The target was a cytochrome b5 heme-binding domain-containing protein from Deuterostomia, possibly a single domain of it. The site combined helices and loops, with aromatic and aliphatic side chains lying alongside charged ones.

Target sequence: QKVSQAWWWAPVVPATWEAEENLLTYTGREDQPIYLAVKGVVFDVTSGKEFYGRGAPYNALTGKDSTRGVAKMSLDPADLTHDTTGLTAKELEALEDIFTKVYKAKYPIVGYTARRILNEDGSPNLDFKPEDQPHFDIKDEF

Starting nanobody (VHH): QVQLQESGGGLVQAGGSLRLSCAASGNPFVRWGMGWYRQAPGKEREFVAAIINRGNTQYADSVKGRFTISRDNAKNTVYLQMNSLKPEDTAVYYCASILVAYWGQGTQVTVSS

The two are predicted to dock like this:
């Protein structure tokens, strides 16, 4: 079966490396953007700086993939990770609801983590599908 | 629809106490992170206190030891007990649902010297 190269060749891979490096950097210091990742999707949460900025209650979620913390409603250091091992069905349901109703609804996607878009060997994850954000899309260019 | 209803503001003498209440309804995630912010005239809105995760609390340095945030989950209500009030605590106090990034209308607290 042929594998489509068009999806892999999209500029997603270069954006992934840049987005992941910027994710590690952008934790709300000074006037920097503020990034966090959920489900391997990197969001620009700068507009929520009162909640995510330095000194703000959710700052601990920034600068990393905080999927587990979001699912568990936890800011414990051990939960500030992408790892969803052992999450209950209710926690996974909460993660999906928060991801959709909060992060995708309120904050623009600026990229994806390598874990989401690549296999462990560095090859394209052919099952990858970008997230749809019609609220932020420019749909009519004419 | 998220709704936040604040109450309990008013005029109080320095050294006095007030208790603010914020009743929350709507999105089931409203209770994950609730907090209080305040804005004095001519200043940016600043963080005061938050209650997140199953009762973990955070406070701004300027209010530690004087203010206490608490939650009654059965009533979906968050409280801010403000003791030892100072004139510099004068501000409009806003309840916030932090996860959803939604603000209440604010309640005025005025502390006279």
């Amino acid at each position: 079966q042929k594998v489509s190269q068009a999806w892999w060749w999209a500029p997603v891979v270069p954006a992934t490396w840049e987005a992941e490096e910027n994710l590690l950097t952008y934790t709300g210091r000074e006037d920097q953007p503020i990034y966090l990742a959920v489900k391997g999707v990197v969001f620009d949460v700068t507009s929520g700086k009162e909640f995510y900025g330095r000194g703000a209650p959710y700052n601990a979620l920034t600068g990393k993939d905080s999927t587990r913390g979001v699912a568990k409603m936890s800011l414990d250091p051990a939960d500030l990770t992408h790892d969803t091992t052992g999450l209950t069905a209710k926690e996974l349901e909460a993660l999906e609801d928060i991801f959709t109703k909060v992060y995708k609804a309120k904050y623009p996607i600026v990229g994806y983590t390598a874990r989401r878009i690549l296999n462990e060997d560095g090859s394209p994850n052919l099952d990858f599908k970008p997230e749809d954000q019609p609220h932020f899309d420019i749909k009519d260019e004419f | 629809q998220v709704q936040l209803q604040e109450s309990g503001g008013g005029l109080v003498q320095a050294g006095g106490s007030l208790r603010l209440s914020c009743a929350a309804s709507g999105n089931p995630f409203v209770r994950w992170g609730m907090g209080w912010y305040r804005q004095a005239p001519g200043k940016e809105r600043e963080f005061v206190a938050a209650i997140i995760n199953r009762g973990n609390t955070q406070y701004a340095d300027s209010v530690k030891g004087r203010f206490t945030i608490s939650r009654d989950n059965a009533k979906n209500t968050v409280y801010l007990q403000m003791n030892s009030l100072k004139p510099e605590d004068t501000a409009v106090y806003y309840c916030a649902s932090i996860l959803v990034a939604y603000w209440g209308q604010g309640t005025q607290v005025t502390v006279s010297s």

Residues are numbered sequentially along each chain, not by an antibody scheme. All structures and binding outcomes were computed predictions, with no affinity measurements behind them.

Initially, the binder's CDR1 lay against target Tyr58, Met73, Asp97 and Ile98, and CDR2 reached target Pro57 and Leu75. CDR3 covered target Phe51, Pro57, Tyr58, Ile98, Val102 and Lys106, while the framework met target Glu50, Phe51 and Pro57. Each candidate was built on, and compared with, the best design so far, called the parent.

## Candidate 1: Leu99Ile

Binder Leu99, in CDR3, rested against target Tyr58, Ile98 and Val102. With isoleucine there, the candidate was predicted to bind worse and was dropped. No reliable complex emerged, so the effect of moving the side-chain branch nearer the backbone could not be traced.

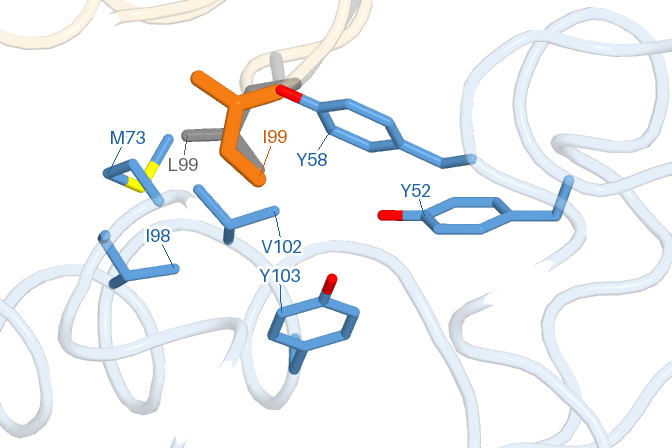
Leu99Ile, with the old side chain gray, the new one orange, and target residues including Tyr58, Ile98 and Val102 blue. Each close-up shows one of several predicted models, with close polar atoms joined by dashes; the discussion ignores those that don't recur across predictions.

## Candidate 2: Ile52Phe

In CDR2, Ile52 touched target Leu75. The swap to phenylalanine was predicted to be very damaging, and the parent stayed. The binder could not be placed with confidence; perhaps the larger ring was hard to accommodate in this parent.

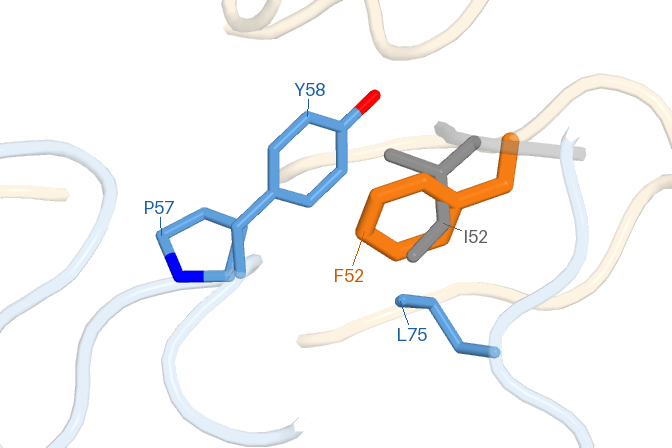
Ile52Phe beside target Pro57, Tyr58 and Leu75.

## Candidate 3: Asn27Gln and Ala50Ile

Asn27 in CDR1 had no consistent target contact, whereas Ala50 in CDR2 sat against target Pro57. The double swap was predicted to bind far worse and was discarded. Its binding geometry was uncertain. Crowding at the proline was plausible, but neither swap was tested alone.

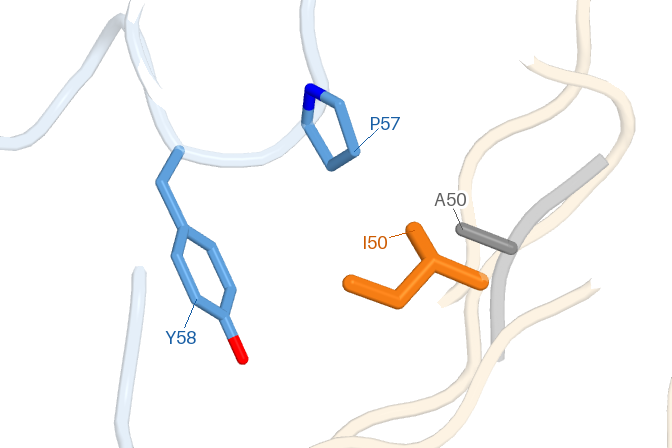
Ala50Ile near target Pro57 and Tyr58.

## Candidate 4: Gln58Val

Binder Gln58, in CDR2, lay against target Pro57 and hydrogen-bonded to its backbone. Valine was predicted to be damaging, so glutamine remained. There was no dependable model of the complex, but a valine side chain cannot make that hydrogen bond, which may explain the loss.

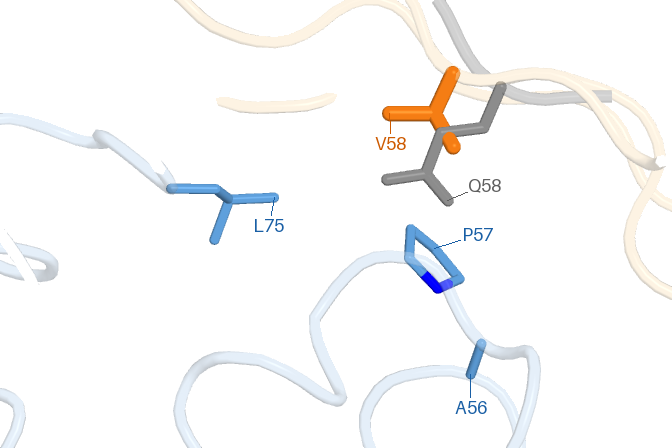
Gln58Val with target Ala56, Pro57 and Leu75.

## Candidate 5: Phe29Tyr

Phe29 in CDR1 contacted target Met73, Asp97 and Ile98. The tyrosine variant was predicted to bind better and became the parent. Tyr29 kept those contacts, reached target Ala94 and hydrogen-bonded to target Asp97, while binder Trp32 gained a backbone hydrogen bond to target Tyr58. The hydroxyl probably helped by adding a polar link without sacrificing the ring.

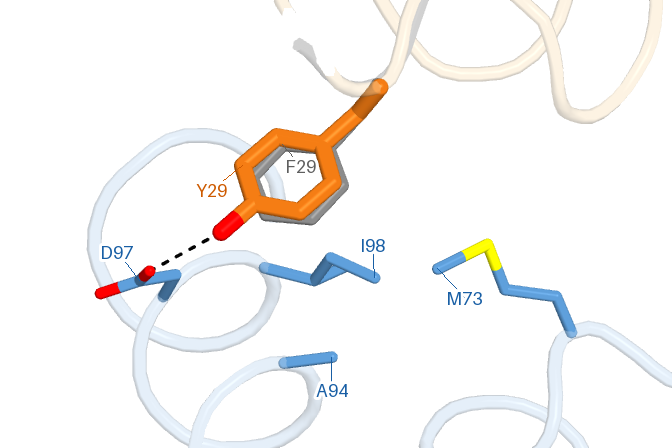
Phe29Tyr among target Met73, Ala94, Asp97 and Ile98.

## Candidate 6: Tyr29Leu and Gln58Leu

Binder Tyr29 touched target Met73, Ala94 and Ile98 and bonded to Asp97; binder Gln58 bonded to the backbone of target Pro57. Placing leucine at both was predicted to be severely damaging, and neither swap was kept. Leu29 touched only target Lys101, Leu58 met the proline without a hydrogen bond, and binder Trp32 lost its packing against target Tyr58 and Val70. The missing ring and polar groups could each have contributed.

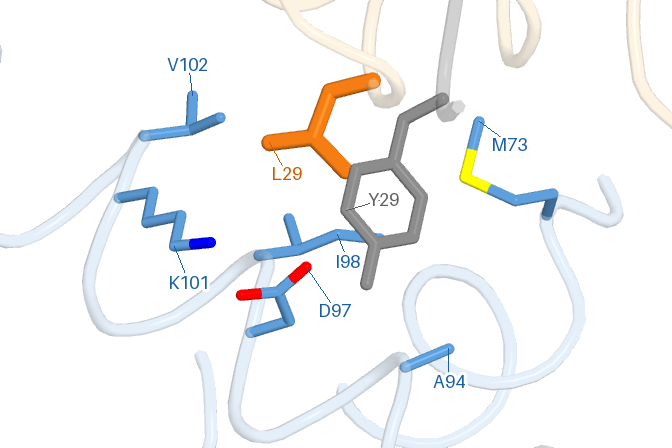
Tyr29Leu with target residues including Met73, Asp97 and Lys101.

## Candidate 7: Leu99Ile

In the parent carrying Tyr29, binder Leu99 still met target Tyr58, Ile98 and Val102. Predicted binding was worse with isoleucine, and leucine stayed. Ile99 traded target Val102 for Met73, while binder Ile52 reached target Tyr58 and binder Ala101 reached target Lys106. These added contacts apparently did not offset the altered fit.

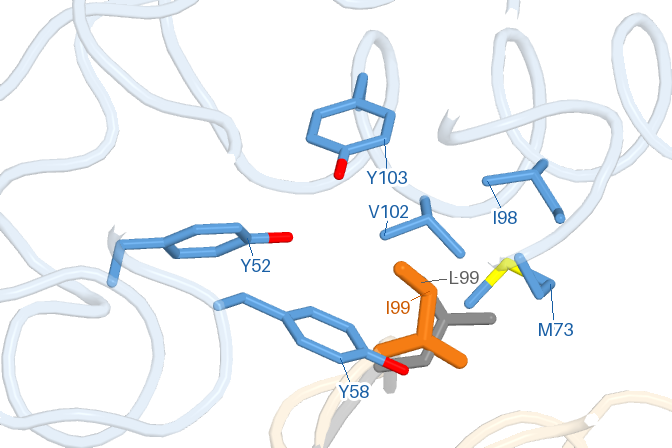
Leu99Ile amid target Tyr58, Met73, Ile98 and Val102.

## Candidate 8: Asn53Phe and Ile98Leu

Asn53 in CDR2 touched target Met73 and hydrogen-bonded to its backbone; binder Ile98 in CDR3 lay against target Phe51, Pro57 and Tyr58. Together the swaps were predicted to be advantageous, and both were carried forward. Phe53 spread over target Tyr58, Met73, Ser74 and Leu75, and Leu98 kept the same partners as isoleucine. Binder Trp32 gained target Ile98, although Tyr29 lost its packing against target Asp97. Broader nonpolar coverage may have outweighed the lost hydrogen bond, but this comparison could not separate the swaps.

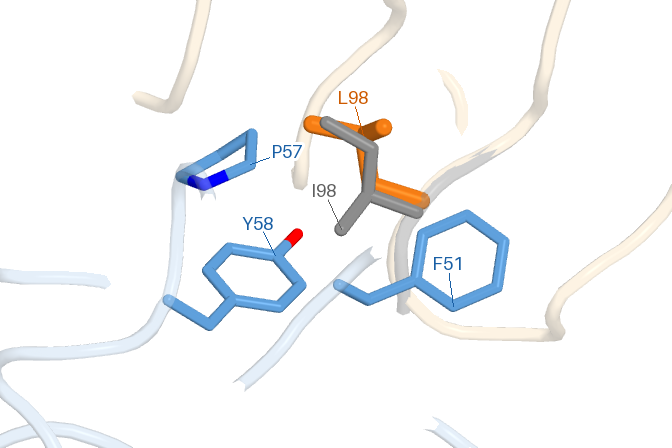
Binder Ile98Leu against target Phe51, Pro57 and Tyr58.

## Candidate 9: Gly33Asn and Ala50Tyr

Gly33 in CDR1 only grazed target Tyr58, and Ala50 in CDR2 touched target Pro57. This candidate was predicted to bind much worse and was rejected. It yielded no trustworthy arrangement. Both swaps enlarged very small residues, suggesting limited room at one or both positions.

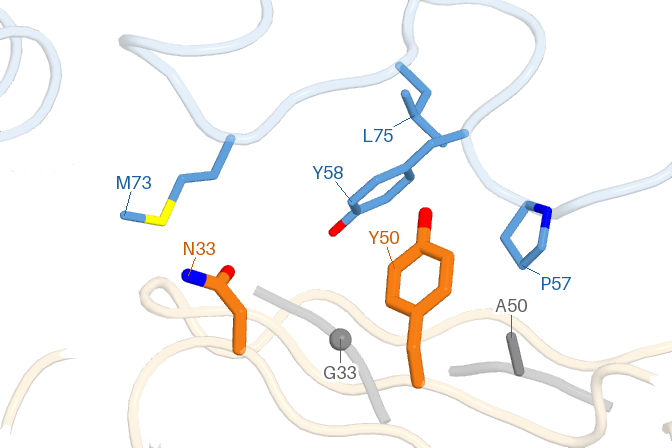
Gly33Asn and Ala50Tyr near target Pro57, Tyr58, Met73 and Leu75.

## Candidate 10: Val100Ile

Val100 in CDR3 hydrogen-bonded through its backbone to target Lys106. Isoleucine was predicted to be advantageous and entered the parent. The same backbone bond persisted and no new partner appeared, so the contacts did not explain the gain.

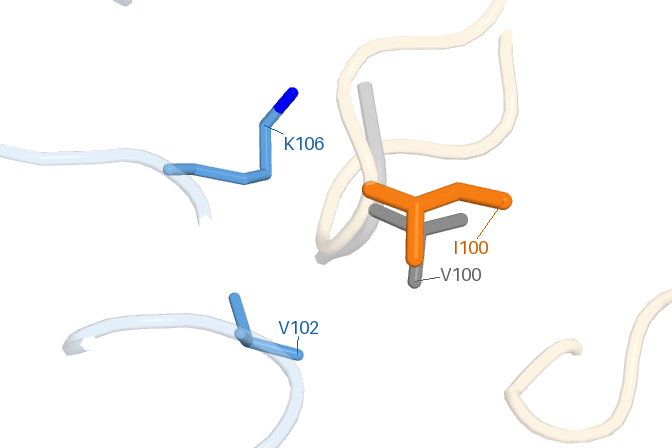
Val100Ile beside target Val102 and Lys106.

## Candidate 11: Ile100Arg

Binder Ile100 held the backbone bond to target Lys106. The arginine variant was predicted to bind worse and was set aside. The bond survived, so the cost may have come from bringing a positive charge near the lysine.

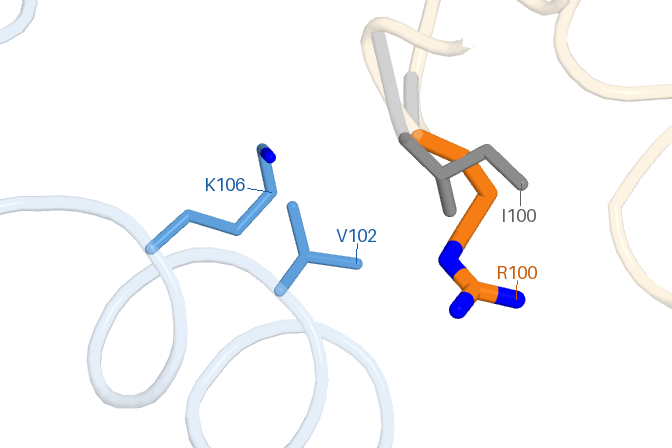
Ile100Arg beside target Val102 and Lys106.

## Candidate 12: Leu99Ile and Ala101Glu

In CDR3, Leu99 now touched target Ile98 and Val102, and Ala101 touched target Phe51. The pair of swaps was predicted to be damaging and was not adopted. Ile99 exchanged target Val102 for Tyr58, and Glu101 added a hydrogen bond to target Tyr107. Binder Phe53, however, lost target Ser74 and Leu75, which may have cost more than the new bond returned.

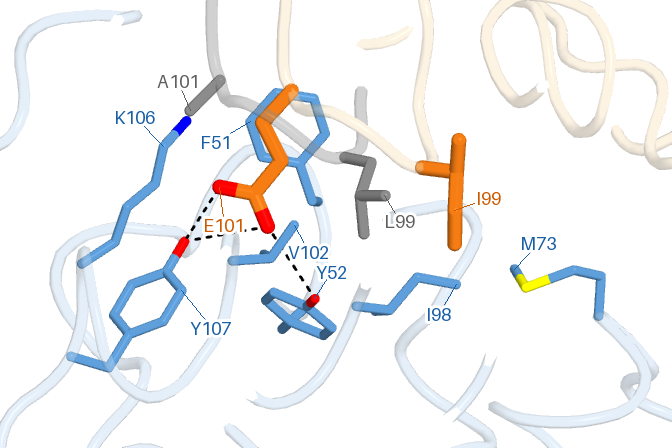
Leu99Ile and Ala101Glu with target residues including Phe51, Ile98, Val102 and Tyr107.

## Candidate 13: Ile52Phe and Ala101Glu

Binder Ile52 contacted target Leu75, and binder Ala101 contacted target Phe51. With both replaced, predicted binding was worse, and the parent stood. Phe52 added target Pro57 and Tyr58; Glu101 formed a salt bridge with target Lys106 and a hydrogen bond to Tyr107. Losses elsewhere possibly dominated: binder Trp32 gave up target Val70 and its backbone bond to Tyr58, binder Tyr29 lost target Val102, and binder Arg54 approached the like-charged target Lys72.

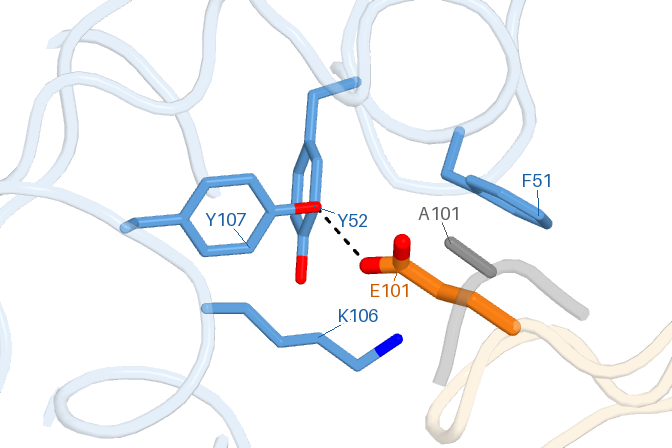
Ala101Glu among target Phe51, Tyr52, Lys106 and Tyr107.

## Candidate 14: Leu99Ile

Binder Leu99, lying against target Ile98 and Val102, was swapped alone in the current parent. Isoleucine was predicted to be tolerated, with binding about unchanged, and the parent was retained. Ile99 kept both partners and added target Tyr58, while binder Tyr29 and Trp32 lost packing against target Val102 and Tyr58, respectively. These shifts may have cancelled out. By inference, the penalty in candidate 12 involved Ala101Glu, alone or in combination.

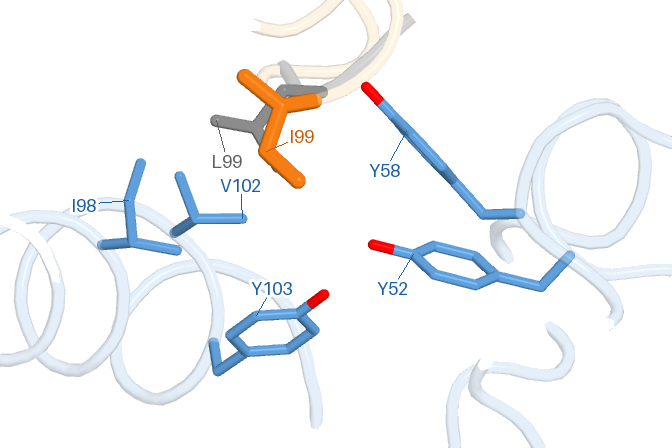
Leu99Ile with target Tyr52, Tyr58, Ile98, Val102 and Tyr103.

## Candidate 15: Leu98Ile

Binder Leu98 sat against target Phe51, Pro57 and Tyr58. Restoring isoleucine was predicted to be damaging, so leucine was kept. The partners were unchanged, and binder Ala96 even gained target Phe51. The contacts thus offered no explanation, but the reversal suggested that leucine's shape fitted better and had contributed in candidate 8.

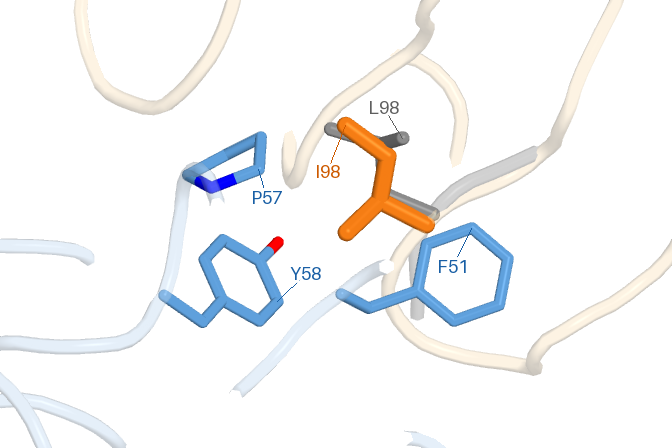
Leu98Ile against target Phe51, Pro57 and Tyr58.

## Candidate 16: Arg31Phe

Arg31 in CDR1 made only glancing contact with target Met73. The phenylalanine variant was predicted to bind worse and was dropped. Its ring found no stable partner. Binder Trp32 lost target Val70 and exchanged its bond to Tyr58 for one to the Met73 backbone, while binder Tyr29 shifted its packing from target Val102 to Asp97. The harm was probably indirect, through rearrangement of CDR1.

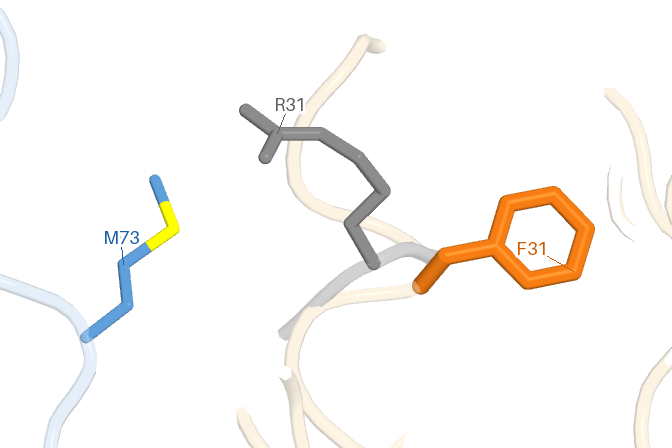
Arg31Phe near target Met73.

## Candidate 17: Trp32Lys and Leu99Ile

Trp32 in CDR1 contacted target Tyr58, Val70, Met73 and Ile98, with a backbone bond to Tyr58; binder Leu99 touched target Ile98 and Val102. The combination was predicted to be highly damaging and was discarded. Lys32 retained only target Met73, and Ile99 met target Tyr58, Met73 and Ile98. Binder Phe53 lost target Ser74 and Leu75, and binder Tyr29 changed partners. Because Leu99Ile alone was tolerated in this parent, replacing the broad indole with a charged chain was the likely cause.

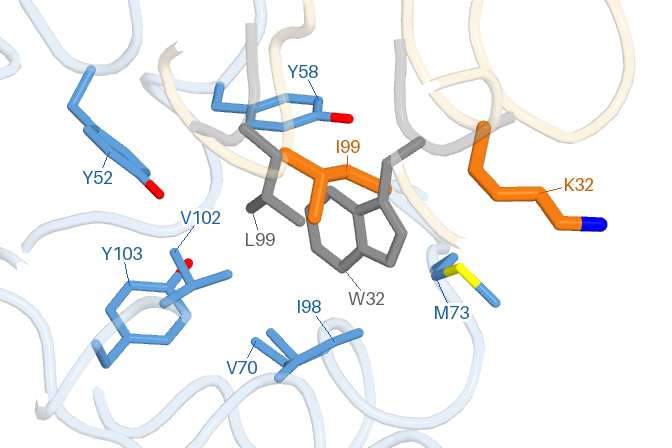
Trp32Lys and Leu99Ile with target residues including Tyr58, Val70, Met73 and Ile98.

## Candidate 18: Leu98Trp

Binder Leu98 occupied the patch formed by target Phe51, Pro57 and Tyr58. With tryptophan, the candidate was predicted to bind far worse, leaving the parent in place. No convincing complex was obtained; the indole was probably too large for a position sensitive even to leucine versus isoleucine.

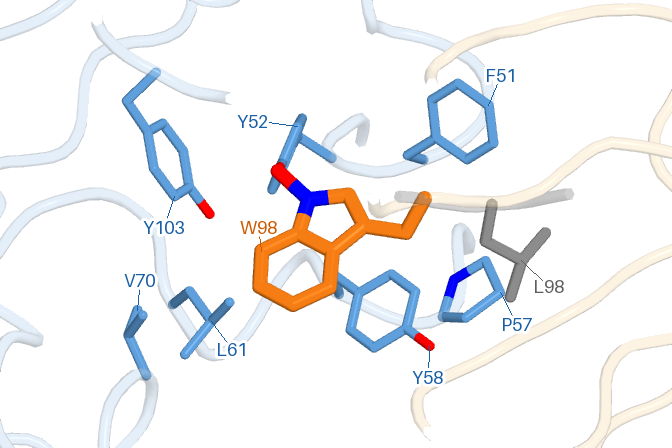
Leu98Trp with target residues including Phe51, Pro57, Tyr58 and Leu61.

## The resulting design and the target's preferences

Candidate 10 was the best overall. It carried Phe29Tyr, Asn53Phe, Ile98Leu and Val100Ile, had a confidently modelled interface, and was predicted to bind far better than the starting nanobody.

Final sequence: QVQLQESGGGLVQAGGSLRLSCAASGNPYVRWGMGWYRQAPGKEREFVAAIIFRGNTQYADSVKGRFTISRDNAKNTVYLQMNSLKPEDTAVYYCASLLIAYWGQGTQVTVSS

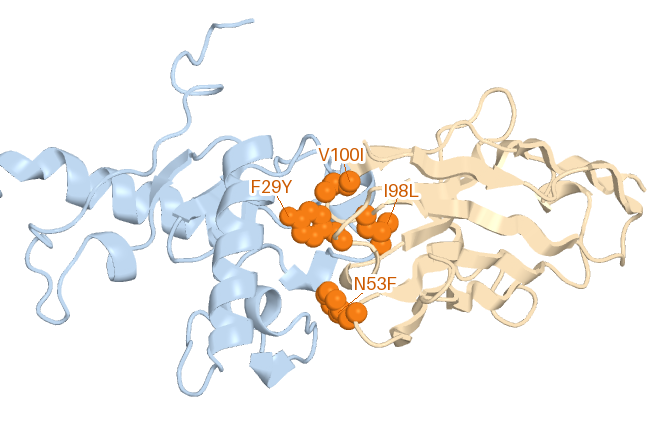
The whole final complex, with the target pale blue, the binder pale orange, and side chains that differ from the start as orange spheres.

The predictions favored aromatic binder residues in CDR1 and CDR2: Tyr29 bonding to target Asp97, Trp32 spanning target Tyr58, Val70, Met73 and Ile98, and Phe53 covering the target loop from Met73 to Leu75. In CDR3 they favored aliphatic side chains: leucine at 98 against target Phe51, Pro57 and Tyr58, leucine at 99 against target Ile98 and Val102, and isoleucine at 100 beside target Lys106. Isoleucine at 99 was at best neutral.

Polar links completed the modelled interface, with binder Gln58 bonding to the backbone of target Pro57, and binder Arg54 to that of target Lys72 and Met73. Framework Tyr37, Arg45 and Trp103 surrounded target Glu50, and framework Phe47 met target Pro57, although neither these nor Arg54 were varied.

The predictions disfavored aromatic swaps at binder positions 31, 52 and 98, positive charge at 32 and 100, and loss of the amide at 58. Leucine at 29, larger residues at 33 and 50, and glutamate at 101 also fared poorly, but were tested only in double swaps. A new salt bridge or hydrogen bond brought no net predicted benefit when Trp32 or Phe53 lost contacts in the same design.